The binder covered a surface of 4-oxalocrotonate tautomerase from Pseudomonadota formed by two helices and the loop between them, with a charged patch to one side and a segment near the C-terminus to the other. All structures and binding outcomes described here were predicted by computation, and none was measured.

Target sequence: MPMIELSFSAGALPEPNLKALLHRATKVLMWWEKIPDTEAARHVAWTFAQEFPEGRLNIGGMGPGKPRYRYTVSTIEGLMDDRAKQGVMRDLVRITLEAEGVPHDHENAARVWCLFNDVPRSNWGIGGVPFAPSGYLSCLSEIQTGADKPVR

Starting design, a 94-residue minibinder: GLSIFELVKENEELAEYVLEVIKEITAIYYELIEKKGENPEYRATYKKFFFYLSVVVQYNLSKGKSEKEIKKAIKKLAKFYKEIFEEYLEEEED

Folding the sequences together gives this model.
């Protein structure tokens, strides 16, 4: 159950490149959390993007030079081990620099940061209840267009 | 929830395909643990296969998908887990 939030410098990416980046980031997380890339399973992986204009993102208390990218990845505790997290870190840097169109060197890689939040199952609410596999399947049943379910 | 077999009990051909896919993935999993030993990561991936098999079947049934479309979705899911197990088999051990 990954959630990914990207905060980055406004204007760093053309809109098509940002759209492609968010799509690729979703696939990166799903691969490393062993979530199949199917229509059904994509519902469990959420990706957000927020741009920060000049004056709303400072580096060392000053205005930003080159673009900066911060990924914050939240996942249910125990679903990603350290090896998987390291894979996500590497892959997110690679696809981000590809989206910006710059070489993958130390200076550019250092502009992309990735943080992880391991969230206990009891702290991850889905539809008003803590995560459980049966609760998730129930949410999917509610997506069914309801020819078979009586209205009260 | 519902077991995968309860989800497909009214469709014999779909139930047969689900069983075939489960047997295939299970054979690969047992090959993995025979060659590499038991590992919590391997077991967690094997459990995720069953969980997401149920998710895929239930979702596509709820969308009114045809049997052919559901089999295609199951085949894609199976390919995904085969690739993960193949990567485990290719990993170097120290």
């Amino acid at each position: 159950m990954p959630m990914i939030e990207l905060s980055f410098s406004a204007g760093a990416l053309p809109e098509p490149n940002l759209k492609a980046l968010l799509h690729r980031a979703t696939k990166v997380l799903m691969w490393w959390e062993k979530i199949p890339d199917t229509e059904a399973a994509r519902h469990v992986a959420w990706t957000f993007a927020q741009e920060f204009p000049e004056g709303r993102l400072n580096i060392g208390g000053m205005g930003p030079g080159k673009p900066r990218y911060r990924y914050t990845v939240s996942t249910i505790e125990g679903l990603m081990d350290d090896r998987a997290k390291q894979g996500v870190m590497r892959d997110l840097v690679r696809i981000t620099l590809e989206a910006e169109g710059v070489p993958h060197d130390h200076e550019n890689a250092a502009r992309v940061w990735c943080l992880f939040n391991d969230v206990p199952r009891s702290n991850w609410g889905i539809g008003g209840v803590p995560f459980a596999p049966s609760g998730y399947l129930s949410c999917l049943s509610e997506i069914q267009t309801g020819a078979d379910k009586p209205v009260r | 929830g519902l077991s995968i077999f309860e989800l497909v009990k009214e469709n014999e051909e779909l139930a047969e395909y689900v069983l075939e896919v489960i047997k295939e993935i299970t054979a690969i999993y047992y090959e993995l643990i025979e060659k590499k030993g038991e590992n919590p990561e391997y077991r967690a991936t094997y459990k995720k296969f069953f969980f997401y098999l149920s998710v895929v079947v239930q979702y596509n049934l709820s969308k009114g998908k045809s049997e052919k479309e559901i089999k295609k979705a199951i085949k894609k899911l199976a390919k995904f887990y085969k690739e993960i197990f193949e990567e485990y088999l290719e990993e170097e051990e120290d």

The binder presented its third and fourth helices to the target. Its Tyr52, Phe80 and Tyr81 gathered around target Pro36, while its Tyr59 and Lys65 engaged target Glu39. Each candidate was made from the working design, the best found up to that point, and compared with it.

For Val55→Ala, the direction of predicted binding was downward. In helix 3, the valine had rested against target Ala40 and Leu137. The candidate could not be placed reliably on the target, so the loss of nonpolar bulk was only a possible cause. Valine was retained.

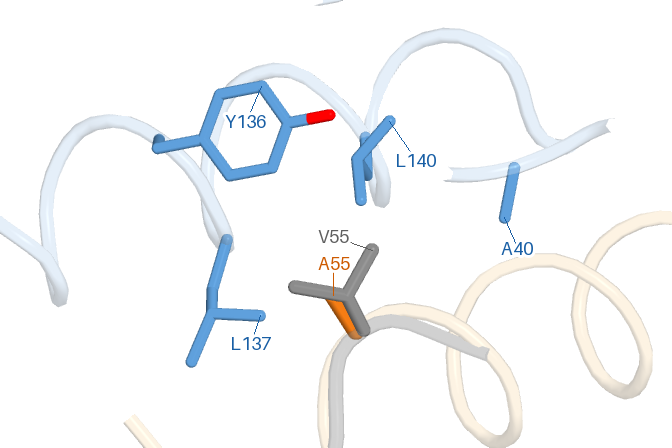
Val55→Ala, overlaid on the earlier pose near target Ala40 and Leu137, with the old side chain gray, the new one orange and target residues blue. In every panel, a dashed line is a polar contact in that particular model; the text follows the consensus of the predictions, so the two can differ.

Glu91→Gln was evaluated next and neither helped nor hurt predicted binding. The glutamate, in the binder's C-terminal tail, had formed a salt bridge with target Arg83, which the neutral amide only grazed. The bridge thus appeared dispensable, although the candidate was not adopted.

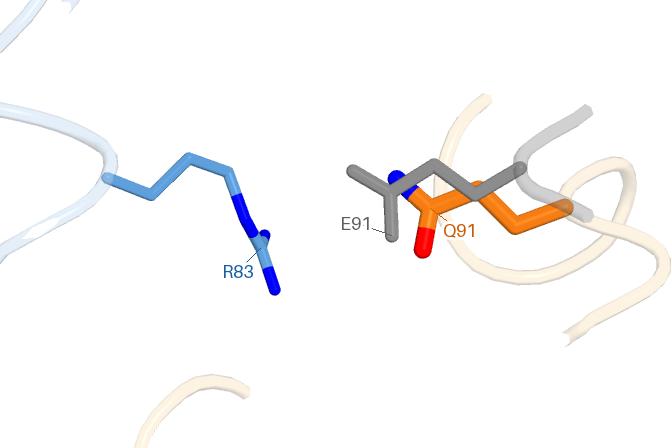
Glu91→Gln beside target Arg83.

Applied to the working design, Leu77→Ala favored binding in the model. Both side chains met target Pro36 from helix 4. Elsewhere, binder Glu41 and Lys76 gained packing against target Arg83 and Thr38, respectively, while binder Phe51 and Val55 lost contacts. The smaller residue may have let the helices settle differently over the loop, and it was carried forward.

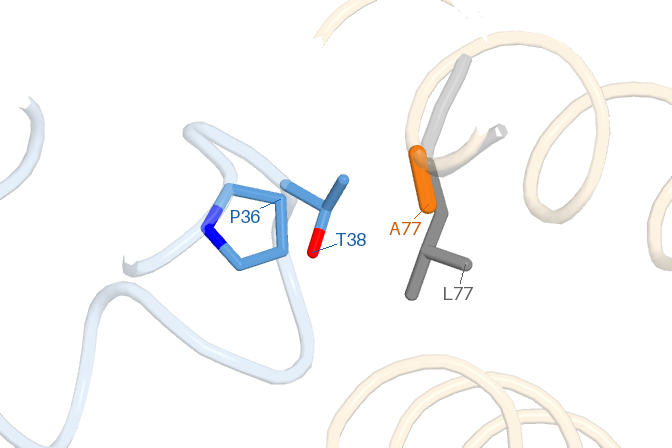
Leu77→Ala near target Pro36 and Thr38.

Phe80→Leu was expected to make a far looser binder. From helix 4, the ring had spanned target Trp31, Lys34, Ile35 and Pro36, and without it no dependable binding arrangement emerged. Leucine, though hydrophobic, probably could not cover this patch as a broad, flat ring did. Phenylalanine stayed.

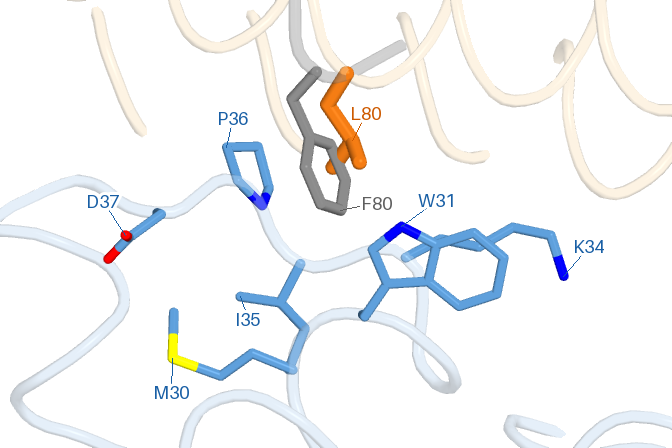
Phe80→Leu among target Trp31, Lys34, Ile35 and Pro36.

With Lys48→Arg and Glu91→Ala together, predicted binding deteriorated sharply. Lys48, in helix 3, had hydrogen-bonded to the backbone of target Glu33 and Leu79 and lain against target Lys34, while binder Glu91 had paired with target Arg83. The candidate's placement was uncertain. The earlier tolerance of Gln91 cast suspicion on the bulkier arginine, but neither replacement was tested alone, and both were dropped.

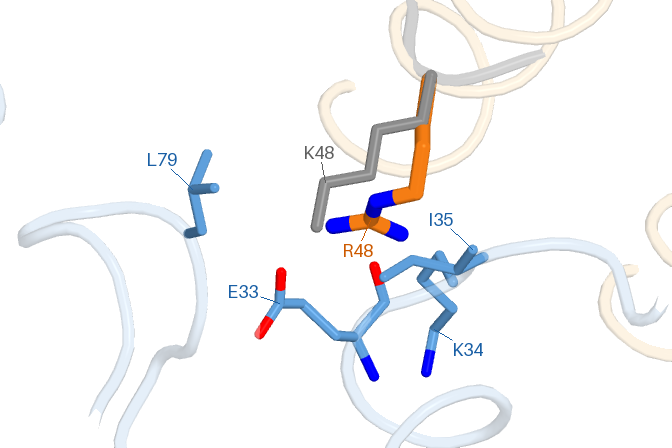
Lys48→Arg, overlaid on the earlier pose near target Glu33, Lys34 and Leu79.

The Gln58→Lys replacement boosted predicted affinity. In the working design, this helix 3 glutamine had made only a packing contact with target Leu137. Lysine kept it, hydrogen-bonded to the Leu137 backbone and reached target Ser141, plausibly because its long, flexible chain could both pack and donate a bond. Binder Phe51 and Ser62 also picked up target Pro133 and Gln144, respectively. Lys58 joined the working design.

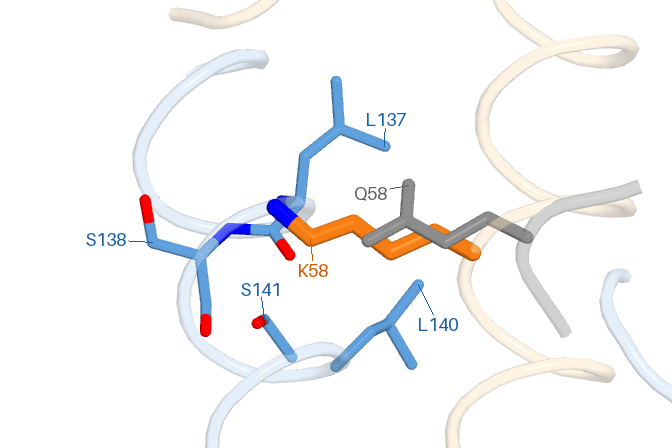
Gln58→Lys near target Leu137 and Ser141.

For Gly1→Tyr with Leu61→Trp, predicted binding moved in neither direction. The N-terminal glycine had just brushed target Ser134, and Leu61, in helix 3, had no persistent target contact. Neither new ring engaged the target steadily, which probably explained why the added bulk brought nothing. Neither was kept.

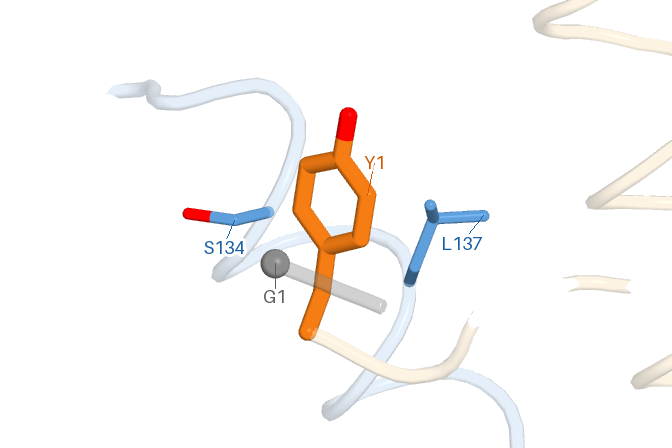
Gly1→Tyr near target Ser134 and Leu137.

On evaluation, Lys76→Leu made no appreciable difference to computed binding. The helix 4 lysine had hydrogen-bonded to the backbone of target Asp37 and touched Thr38, but also lay near the like-charged Arg42. Leucine only skimmed Thr38, so relief of repulsion may have offset the lost bond. Lysine remained.

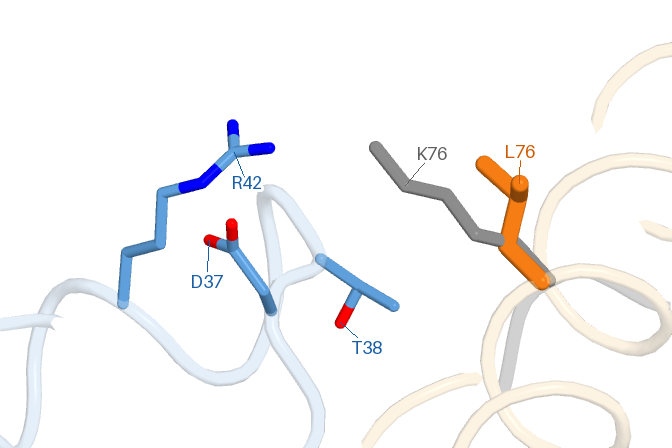
Lys76→Leu near target Asp37, Thr38 and Arg42.

Introduced into the working design, Glu41→Lys disfavored predicted binding. The helix 3 glutamate had formed a salt bridge with target Arg83, despite the nearby target Asp81. Lysine instead set a positive charge beside Arg83, and binder Ile84 and Glu87 lost touch with target Trp31. Exchanging attraction for repulsion likely outweighed the contacts gained by binder Phe51 and Tyr52, and glutamate was retained.

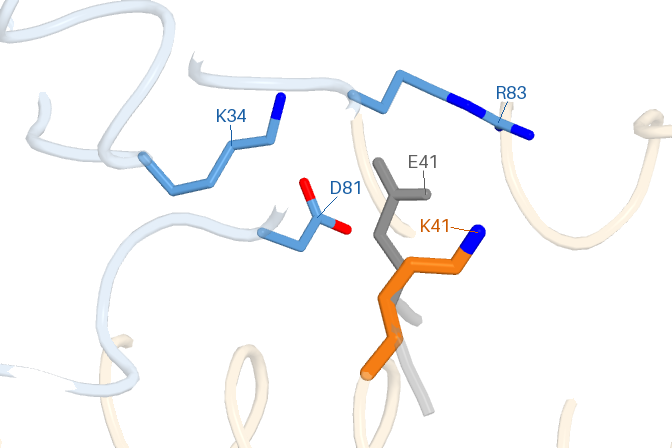
Glu41→Lys near target Asp81 and Arg83.

Ser62→Ala was predicted to leave the binder neither tighter nor looser. Late in helix 3, serine had touched target Gln144, whereas alanine touched target Ser141. One small contact replaced another, suggesting that the hydroxyl mattered little. The working design was unchanged.

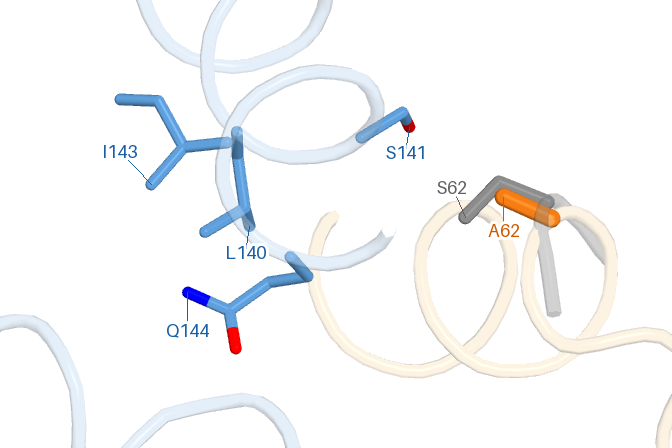
Ser62→Ala near target Ser141 and Gln144.

With Tyr52→Trp, modelled binding improved. The tyrosine, in the middle of helix 3, had lain against target Ile35, Pro36 and Ala41. Tryptophan preserved these contacts and extended to target Val44 and Tyr136, so the larger ring probably filled this nonpolar site more fully. Binder Thr45 also gained contact with target Lys34, while Ser62 lost its contact with target Gln144. Trp52 was adopted.

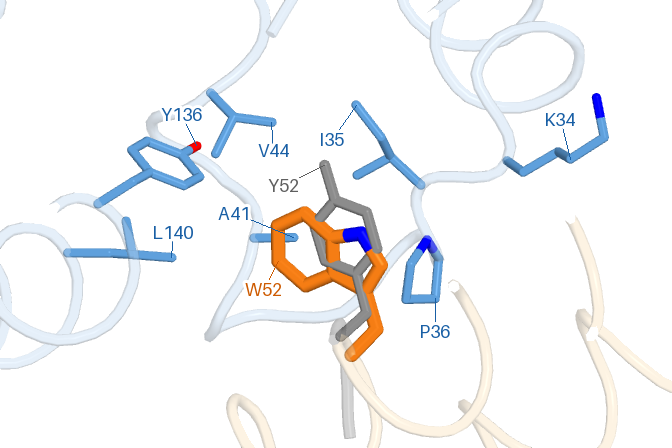
Tyr52→Trp among target Ile35, Pro36, Ala41, Val44 and Tyr136.

The paired replacements Asn39→Ser and Ala73→Glu raised computed affinity. Binder position 39, in a loop, had no lasting target contact before or after. In helix 4, Glu73 formed a hydrogen bond to the backbone of target Glu39, which alanine could not offer. Binder Val56 regained target Thr38, while Lys76 lost its bond to target Asp37. The new hydrogen bond was a plausible contributor, but the two effects were not separated. Both replacements were carried forward.

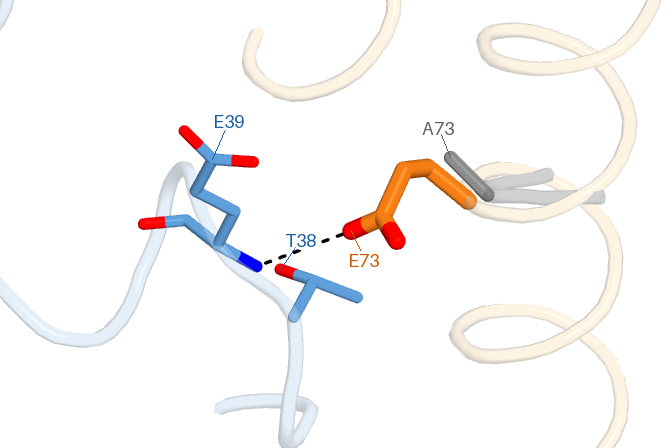
Ala73→Glu near target Thr38 and Glu39.

For Lys65→Arg, predicted binding stayed level. From the loop joining helices 3 and 4, either residue formed a salt bridge with target Glu39, suggesting that either positive group would serve. Lysine was kept.

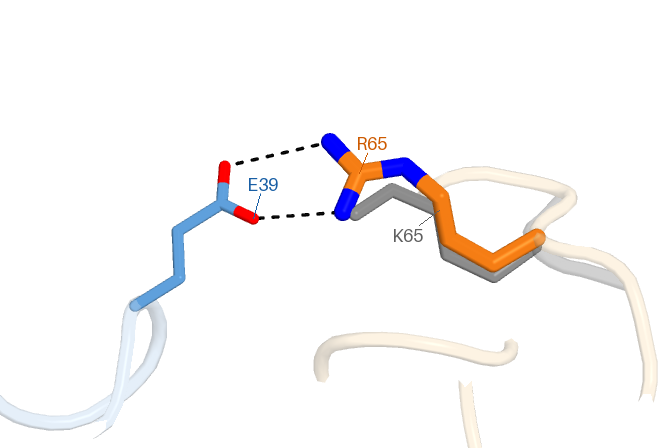
Lys65→Arg beside target Glu39.

Glu83→Pro, when evaluated, hurt predicted binding. The binder's glutamate had leaned on target Trp31 from helix 4. Proline made no sustained contact, and binder Glu87 also lost Trp31. Lacking a backbone amide hydrogen, proline may have distorted the helix that carried both residues, and it was rejected.

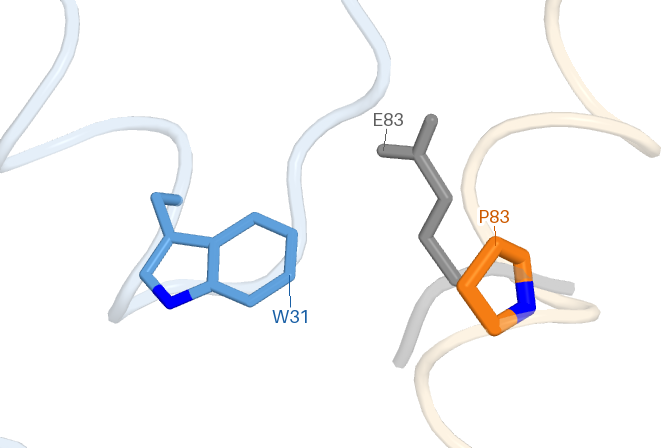
Glu83→Pro beside target Trp31.

In the working design, Val56→Thr was computed to be binding-neutral. The helix 3 valine had nestled against target Thr38, which the similarly shaped but more polar threonine met only lightly. Close nonpolar contact there seemed to contribute little, and valine stayed.

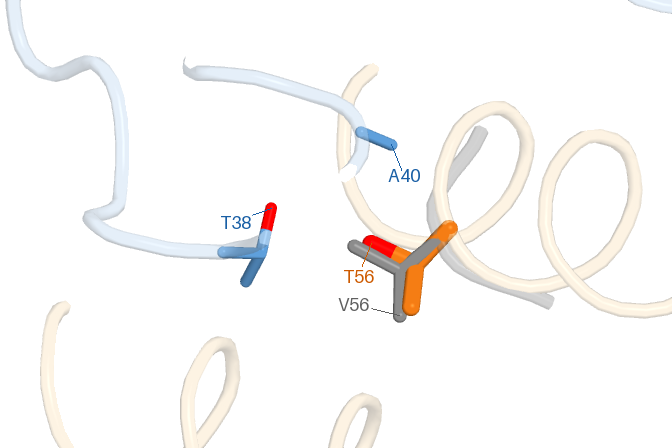
Val56→Thr near target Thr38 and Ala40.

The best design overall combined Asn39→Ser, Tyr52→Trp, Gln58→Lys, Ala73→Glu and Leu77→Ala. It was predicted to bind far better than the starting design, with a confidently modelled interface.

Final design: GLSIFELVKENEELAEYVLEVIKEITAIYYELIEKKGESPEYRATYKKFFFWLSVVVKYNLSKGKSEKEIKKEIKKAAKFYKEIFEEYLEEEED

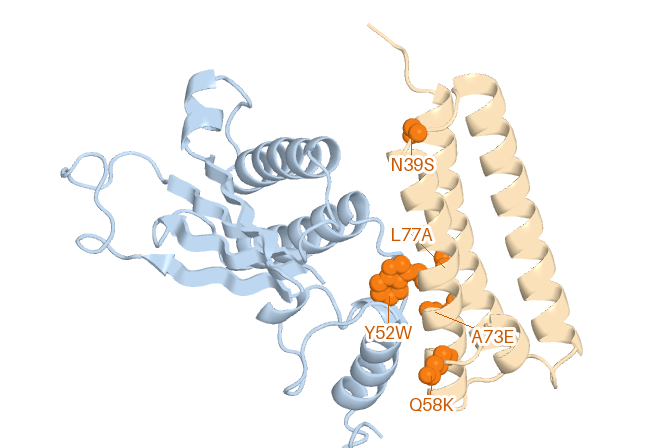
The final complex, with the target pale blue, the binder pale orange and side chains that differ from the start as orange spheres.

Overall, the predictions favored broad aromatic cover of the target surface from Trp31 to Val44, with phenylalanine at binder position 80, tryptophan at 52 and a small residue at 77 against target Pro36. Around this core, they favored an acidic residue at binder position 41 facing target Arg83, and retention of Lys48 against the target backbone. Target Glu39 was held by binder Tyr59, a positive residue at 65 and Glu73, the last introduced only together with Ser39. Valine at 55 and lysine at 58 were also preferred, although neither showed steady contacts in the final model. Binder positions 56, 62, 76 and 91 each tolerated a replacement, and added rings at 1 and 61 offered no gain. The changes to avoid, on these predictions, were shrinking binder Phe80 or Val55, placing a positive charge at 41, putting proline at 83 in helix 4, and combining Arg48 with Ala91.